# A helical minibinder for an actinomycete ArsR/SmtB transcription factor

Target sequence: MQGLASPARIHILACLLQSPCPVGELTEDLTLGQPTVSHHLRLLRHVGLVTGRRARRDGRSVVYALHDAHVAALLQQVLAHVHHGDRA

Starting binder sequence: HQEEEEEEESIKERIIRLIEEIEFYKNVKKDLKELYERRKAKLKSEEAKEVLEEIFSYLEKRVDSYIKYNKEELAKAIAENQ

The predicted pose of the binder on its target:
């Protein structure tokens, strides 16, 4: 599996669970290039897990967030419990 | 001079907590399936359906692992209470 697209999208969801943020912050947090993060955000938005809004009146930056409170609550429950270790 | 450790959970309290945790996460799994089906039904592209499935398969696996872990802990706690 080339196999980093799925981990990247899960990581993006985990980041957005903590705070809505623009793509620049996601690229920093994930240590990924902006085209890669933007690609994943487009897919996540298309499948209905993420939403974007233009920030402020300038209309240039888009702030991404989880699609709604239901998605956020569900992901919080699933992703917050990582301590059951996968040792290998 | 309060107790330096939290009030220690009795074995019976631990059993109840584990049962509740398992039930809670079975409901989370149900909610994941419902969200998955609702989002999938709106998709036309096979690529988008594959992305959605990949994400939800990961999430479901994570929930299943946590449920399994808690079931194992419950079995131990029941055995200790005997």
């Amino acid at each position: 599996m080339q196999g980093l697209a799925s981990p990247a999208r899960i990581h993006i969801l985990a980041c957005l669970l903590q705070s809505p943020c623009p793509v620049g912050e996601l690229t920093e947090d994930l240590t990924l290039g902006q085209p890669t993060v933007s690609h994943h955000l487009r897919l996540l938005r298309h499948v209905g897990l993420v939403t974007g809004r233009r920030a402020r009146r300038d209309g240039r930056s888009v702030v991404y967030a989880l699609h709604d409170a239901h998605v956020a609550a569900l992901l919080q429950q699933v992703l917050a419990h990582v301590h059951h270790g996968d040792r290998a | 001079h309060q107790e330096e450790e939290e009030e220690e959970e009795s074995i019976k309290e631990r059993i109840i907590r584990l049962i509740e945790e398992i039930e809670f996460y079975k409901n989370v799994k149900k909610d994941l399936k419902e969200l998955y089906e609702r989002r999938k039904a709106k998709l036309k592209s096979e690529e988008a359906k594959e992305v959605l499935e990949e994400i939800f398969s990961y999430l479901e696996k994570r929930v299943d692992s946590y449920i399994k872990y808690n079931k194992e802990e419950l079995a131990k706690a029941i055995a200790e209470n005997q």

The target was an ArsR/SmtB family metalloregulator from Actinomycetes, possibly one domain of the full protein. The site was mostly helical and took in the target's Arg9 and Ile10, the stretch from Leu43 to Leu49, and residues from His67 to His84. The 82-residue binder faced it with two helices and the loop between them.

All structures and binding outcomes here were computed, and none was measured. Each round made one replacement in the incumbent, the best design up to that point.

## 1. L52D

Leu52, in the binder's second helix, rested against the target's Val47. With aspartate there, the design was predicted to bind worse and was set aside. Asp52 only grazed Val47 and Leu49, probably because a short, charged side chain covers nonpolar surface poorly.

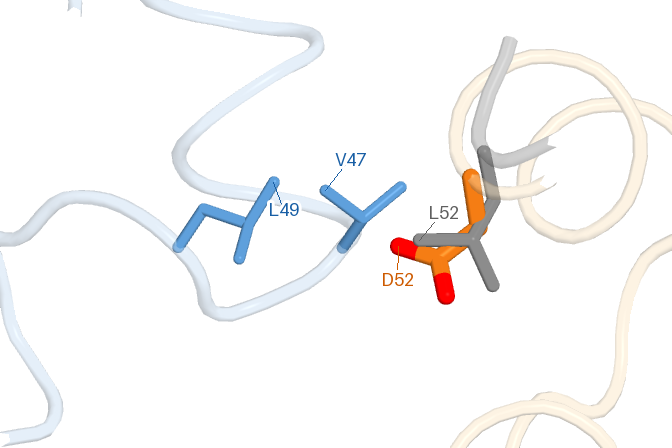
L52D beside the target's Val47 and Leu49, with the old side chain gray, the new one orange and target residues blue. Each close-up shows one of several predicted models, with close polar atoms joined by dashes; the text goes by what most predictions agree on, which may be fewer bonds.

## 2. A48R

Ala48, early in the second helix, made only glancing contact with the target's His46 and Val47. The arginine variant ranked about level with the incumbent and was not kept. Arg48 did lie against His46, but any benefit may have been offset by the cost of ordering a long, flexible side chain.

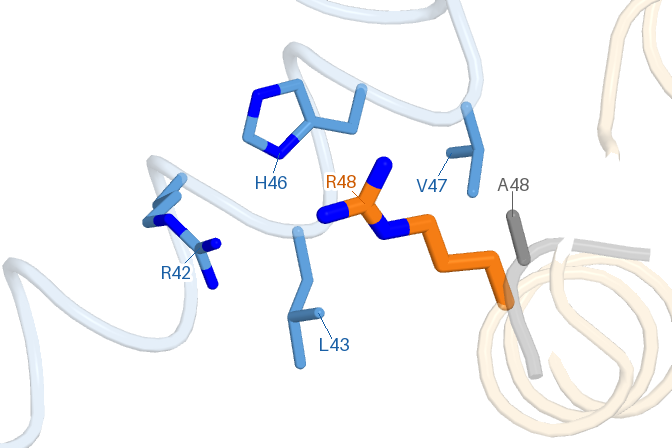
A48R with the target's Arg42, Leu43, His46 and Val47.

## 3. Y25I

Tyr25, in the first helix, lay against the target's Gln77 and His81, hydrogen bonding to the backbone of Gln77 and to His81. Isoleucine left the modelled interaction essentially unchanged, so tyrosine stayed. Ile25 hardly reached His81, but the binder's Glu21 formed a hydrogen bond to that residue and may have compensated.

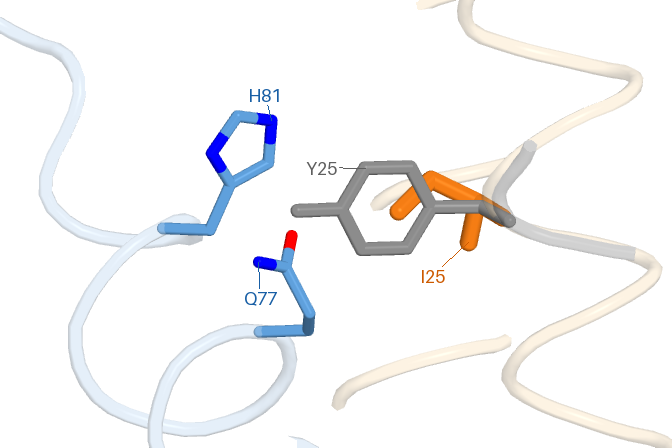
Y25I with the target's Gln77 and His81.

## 4. R39K

Arg39, late in the first helix, sat against the target's Gly48, hydrogen bonded to its backbone and formed a salt bridge with Asp68. The lysine variant was predicted to bind better and became the incumbent.

Lys39 kept the Gly48 interactions without the salt bridge, while the binder's Glu54 gained a hydrogen bond to the target's Ser6. The slimmer amine may have suited this loop better than a broad guanidinium group, though the contacts did not clearly explain the gain.

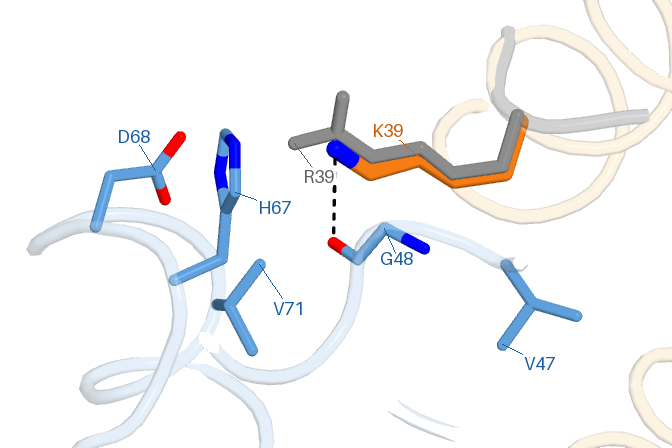
R39K with the target's Val47, Gly48, His67, Asp68 and Val71.

## 5. V51L

In the incumbent, Val51 of the second helix leaned on the target's Arg9. Leucine made the design far less likely to bind, by the model, and was dropped. Leu51 touched Leu43 and Val47 as well as Arg9, so lost contact at this position was not the explanation. The larger side chain may have crowded a closely fitting spot.

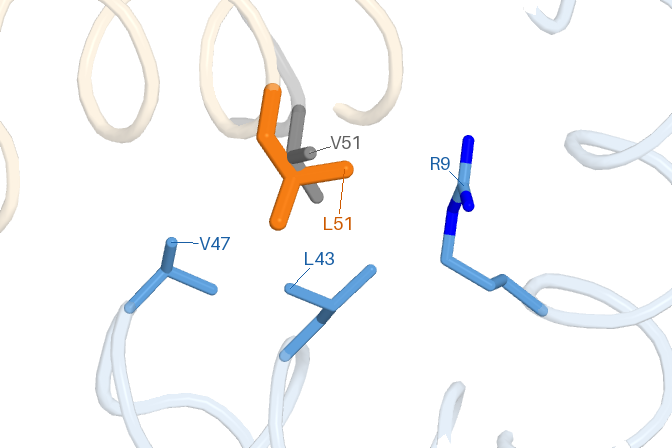
V51L with the target's Arg9, Leu43 and Val47.

## 6. K39Y

Lys39 met the target's Gly48 through packing and a backbone hydrogen bond. With tyrosine, the modelled interaction got much weaker, and lysine was retained. Tyr39 lay against Gly48, Leu49 and Val71 and hydrogen bonded to His67, but lost the bond to the Gly48 backbone. Arginine and lysine had both made that bond, suggesting that a flexible, positively charged donor suited the loop better than a rigid ring.

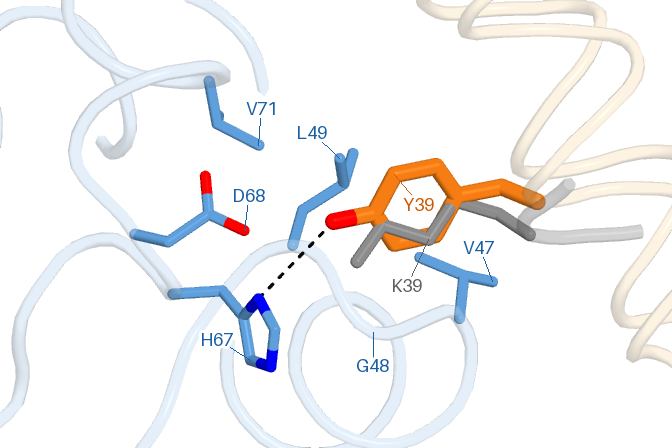
K39Y with the target's Val47, Gly48, Leu49, His67, Asp68 and Val71.

## 7. V28Y

Val28, in the first helix, was in contact with the target's Gln77. The tyrosine variant ranked far lower and was discarded. The model could not place this binder with confidence, so no new contacts could be assigned. Plausibly the ring was too large for the space between the binder and target helices.

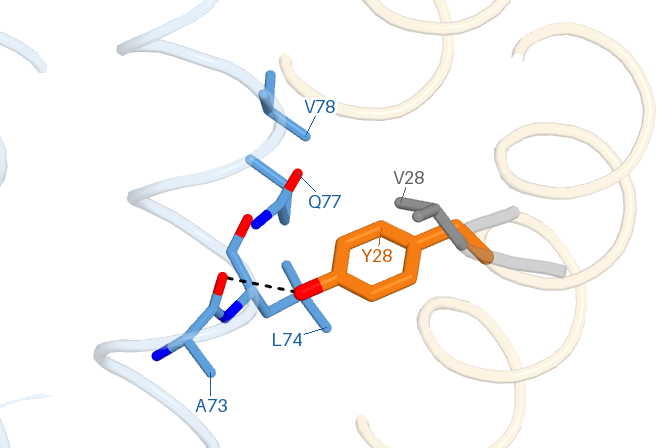
V28Y with the target's Ala73, Leu74, Gln77 and Val78.

## 8. L59E

Leu59, in the second helix, nestled among the target's Leu75, Val78 and Leu79. With glutamate, the design was predicted to bind much worse, and the incumbent stood. No reliable binding arrangement emerged. A likely cause was the cost of stripping water from a carboxylate and burying it among nonpolar side chains.

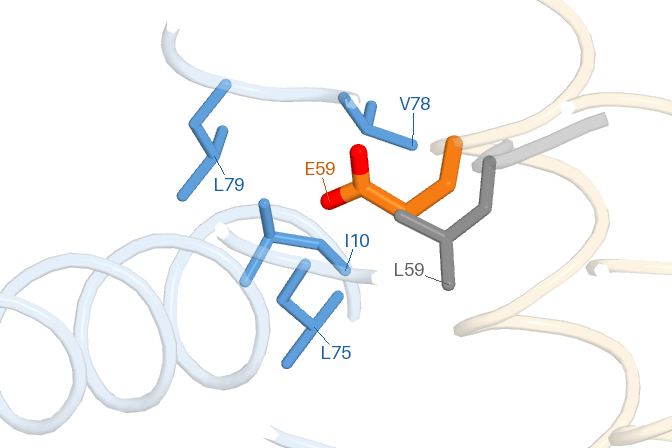
L59E with the target's Ile10, Leu75, Val78 and Leu79.

## 9. D31Y

Asp31, in the first helix, lay against the target's Leu74. Tyrosine made the modelled interaction far weaker and was not adopted. Although an aromatic ring might seem a natural partner for leucine, Tyr31 scarcely touched Leu74. It may not have fitted there, but the contacts alone did not account for so large a drop.

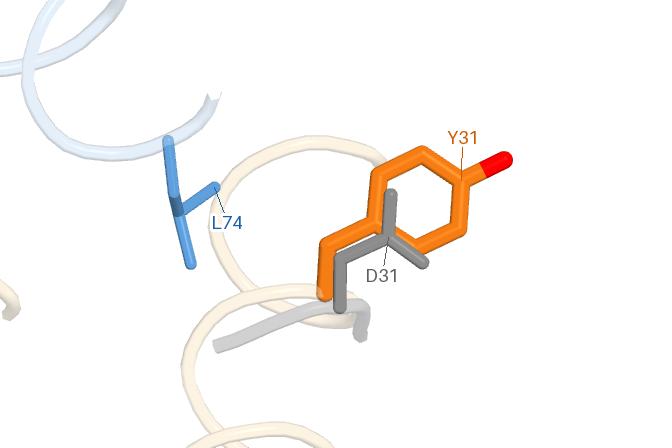
D31Y with the target's Leu74.

## 10. Y58L

Tyr58, in the second helix, covered the target's Ile10. The leucine variant ranked about the same, leaving the incumbent in place. Leu58 touched Ser6 instead, and the binder's Leu59 picked up the contact with Ile10. That handover may explain why the ring could be spared.

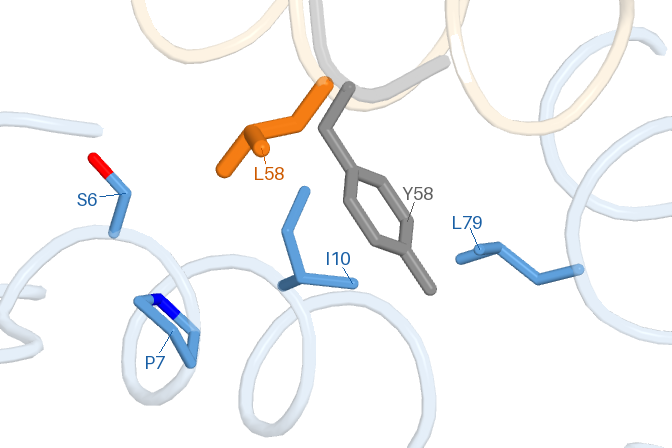
Y58L with the target's Ser6, Pro7, Ile10 and Leu79.

## 11. A48H

The binder still had Ala48, which only brushed the target's His46 and Val47. Histidine made the design more likely to bind, by the model, and joined Lys39 in the new incumbent.

His48 settled against His46, and the binder's Tyr25 regained contact with the target's His81. Since arginine had also reached His46 without a gain, contact alone seemed insufficient. A compact, less flexible ring may have been the better match for the target's imidazole.

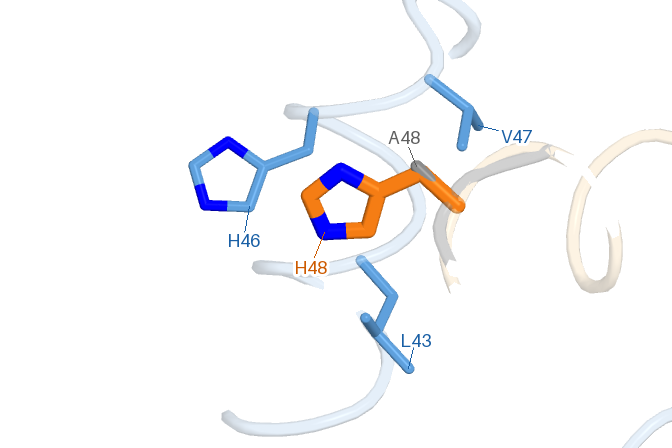
A48H with the target's Leu43, His46 and Val47.

## 12. V28T

Val28 offered the target's Gln77 only nonpolar contact. With threonine, the modelled interaction got stronger, and the replacement was carried forward.

Thr28 stayed against Gln77 and added a hydrogen bond to it, while the binder's Tyr25 lost its bond to the Gln77 backbone. Threonine is nearly valine's shape, with a hydroxyl in place of one methyl group. It probably supplied a polar partner without the bulk that tyrosine had brought.

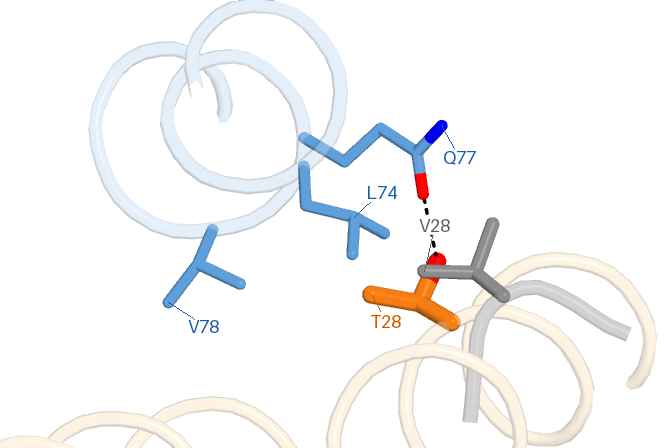
V28T with the target's Leu74, Gln77 and Val78.

## 13. E54R

Glu54, in the second helix, formed a salt bridge with the target's Arg9. The arginine variant ranked lower and was not kept. Arg54 instead touched and hydrogen bonded to the target's Gln2. This apparently did not make up for losing the ion pair and placing a positive charge near Arg9.

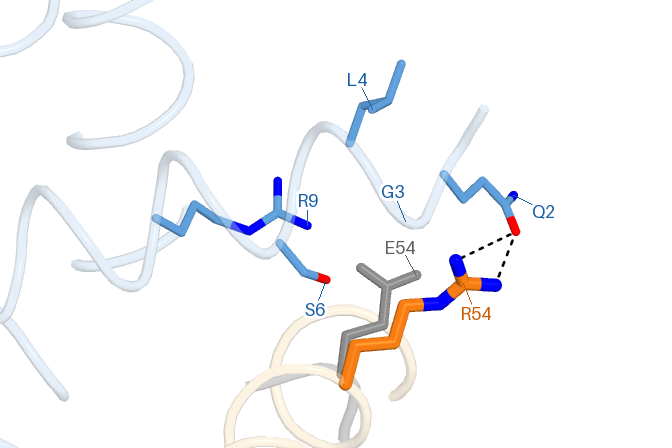
E54R with the target's Gln2, Gly3, Leu4, Ser6 and Arg9.

## 14. K61L

Lys61, in the second helix, had no consistent contact with the target. With leucine, the design was predicted to bind about as well, and the incumbent was unchanged. Leu61 found no lasting partner either, so its nonpolar surface presumably had nothing to contribute.

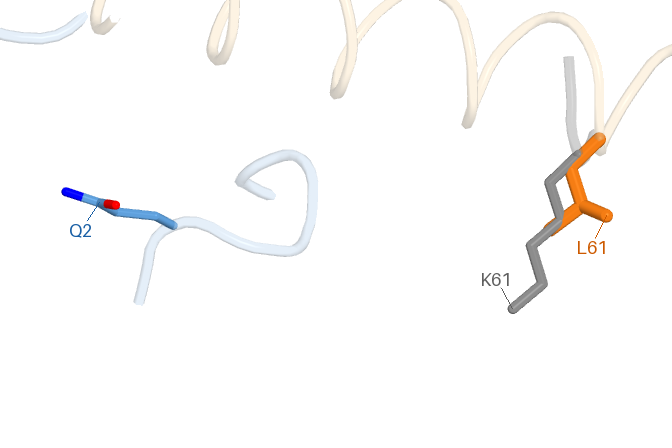
K61L with the target's Gln2.

## 15. L59A

Leu59 still spanned the target's Leu75, Val78 and Leu79. With alanine, the modelled interaction got weaker, so leucine stayed. Ala59 reached only Val78, and the binder's Val63 lost its own contact with that residue. Taken with the glutamate result, this suggested that the position needed both nonpolar character and enough bulk to fill the patch.

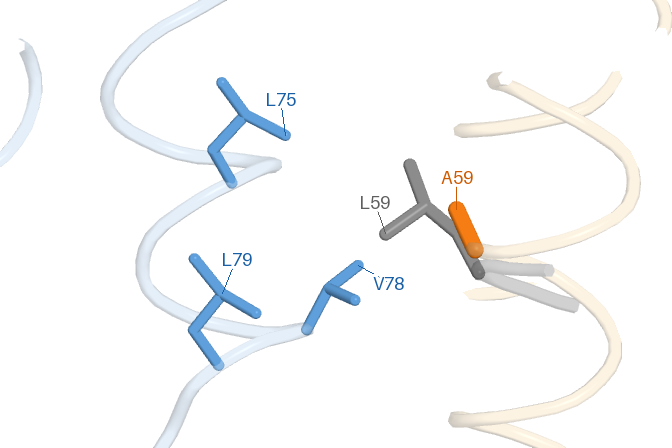
L59A with the target's Leu75, Val78 and Leu79.

## 16. I55K

Ile55, in the second helix, sat against the target's Leu49. The lysine variant was predicted to bind far worse and was dropped. The binder adopted a different pose, in which Lys55 lay against Ala73 and Leu74 and hydrogen bonded to Gln77. The original arrangement probably could not accommodate a charge against Leu49.

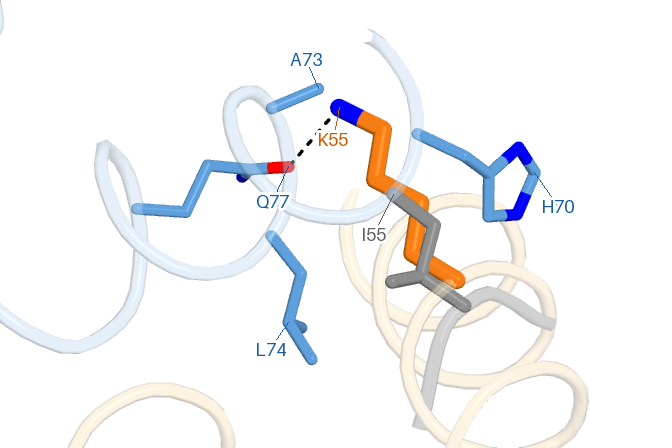
I55K with the target's His70, Ala73, Leu74 and Gln77, with the old binder laid onto the new pose.

## The final design

The best design was the incumbent from round 12, carrying R39K, A48H and V28T. It ranked far higher than the starting binder, and its interface was predicted with confidence.

Final binder sequence: HQEEEEEEESIKERIIRLIEEIEFYKNTKKDLKELYERKKAKLKSEEHKEVLEEIFSYLEKRVDSYIKYNKEELAKAIAENQ

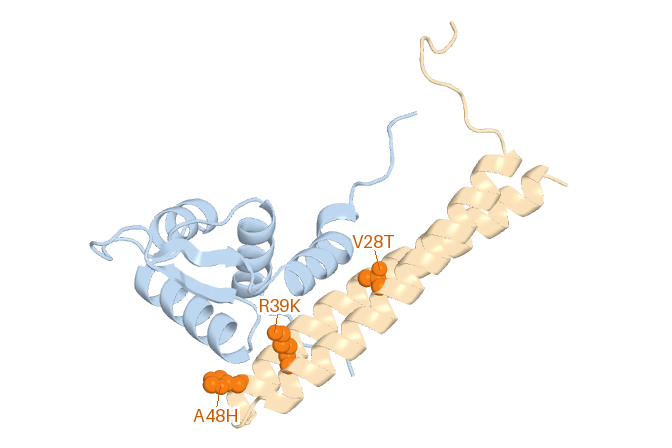
The whole final complex, with the target pale blue, the binder pale orange and the side chains that differ from the start as orange spheres.

## What the predictions favored

The predictions favored a nonpolar center on the binder's second helix: Leu52 against the target's Val47, Ile55 against Leu49, and Leu59 filling the patch of Leu75, Val78 and Leu79. The binder's Leu32, Leu35, Phe56, Arg62, Val63 and Tyr66 also contacted this nonpolar surface, but were never varied.

Around that center, the model preferred well-matched polar side chains: the binder's Thr28 hydrogen bonding to the target's Gln77, Lys39 to the Gly48 backbone, His48 lying against His46, and Glu54 pairing with Arg9. Binder positions 25, 58 and 61 tolerated the replacements tried.

The changes to avoid, by these predictions, were charges at binder positions 52, 55 and 59, a small side chain at 59, charge reversal at 54, tyrosine at 28, 31 or 39, and even the modest step from valine to leucine at 51. Shape and chemical fit appeared to matter more than touching additional target residues.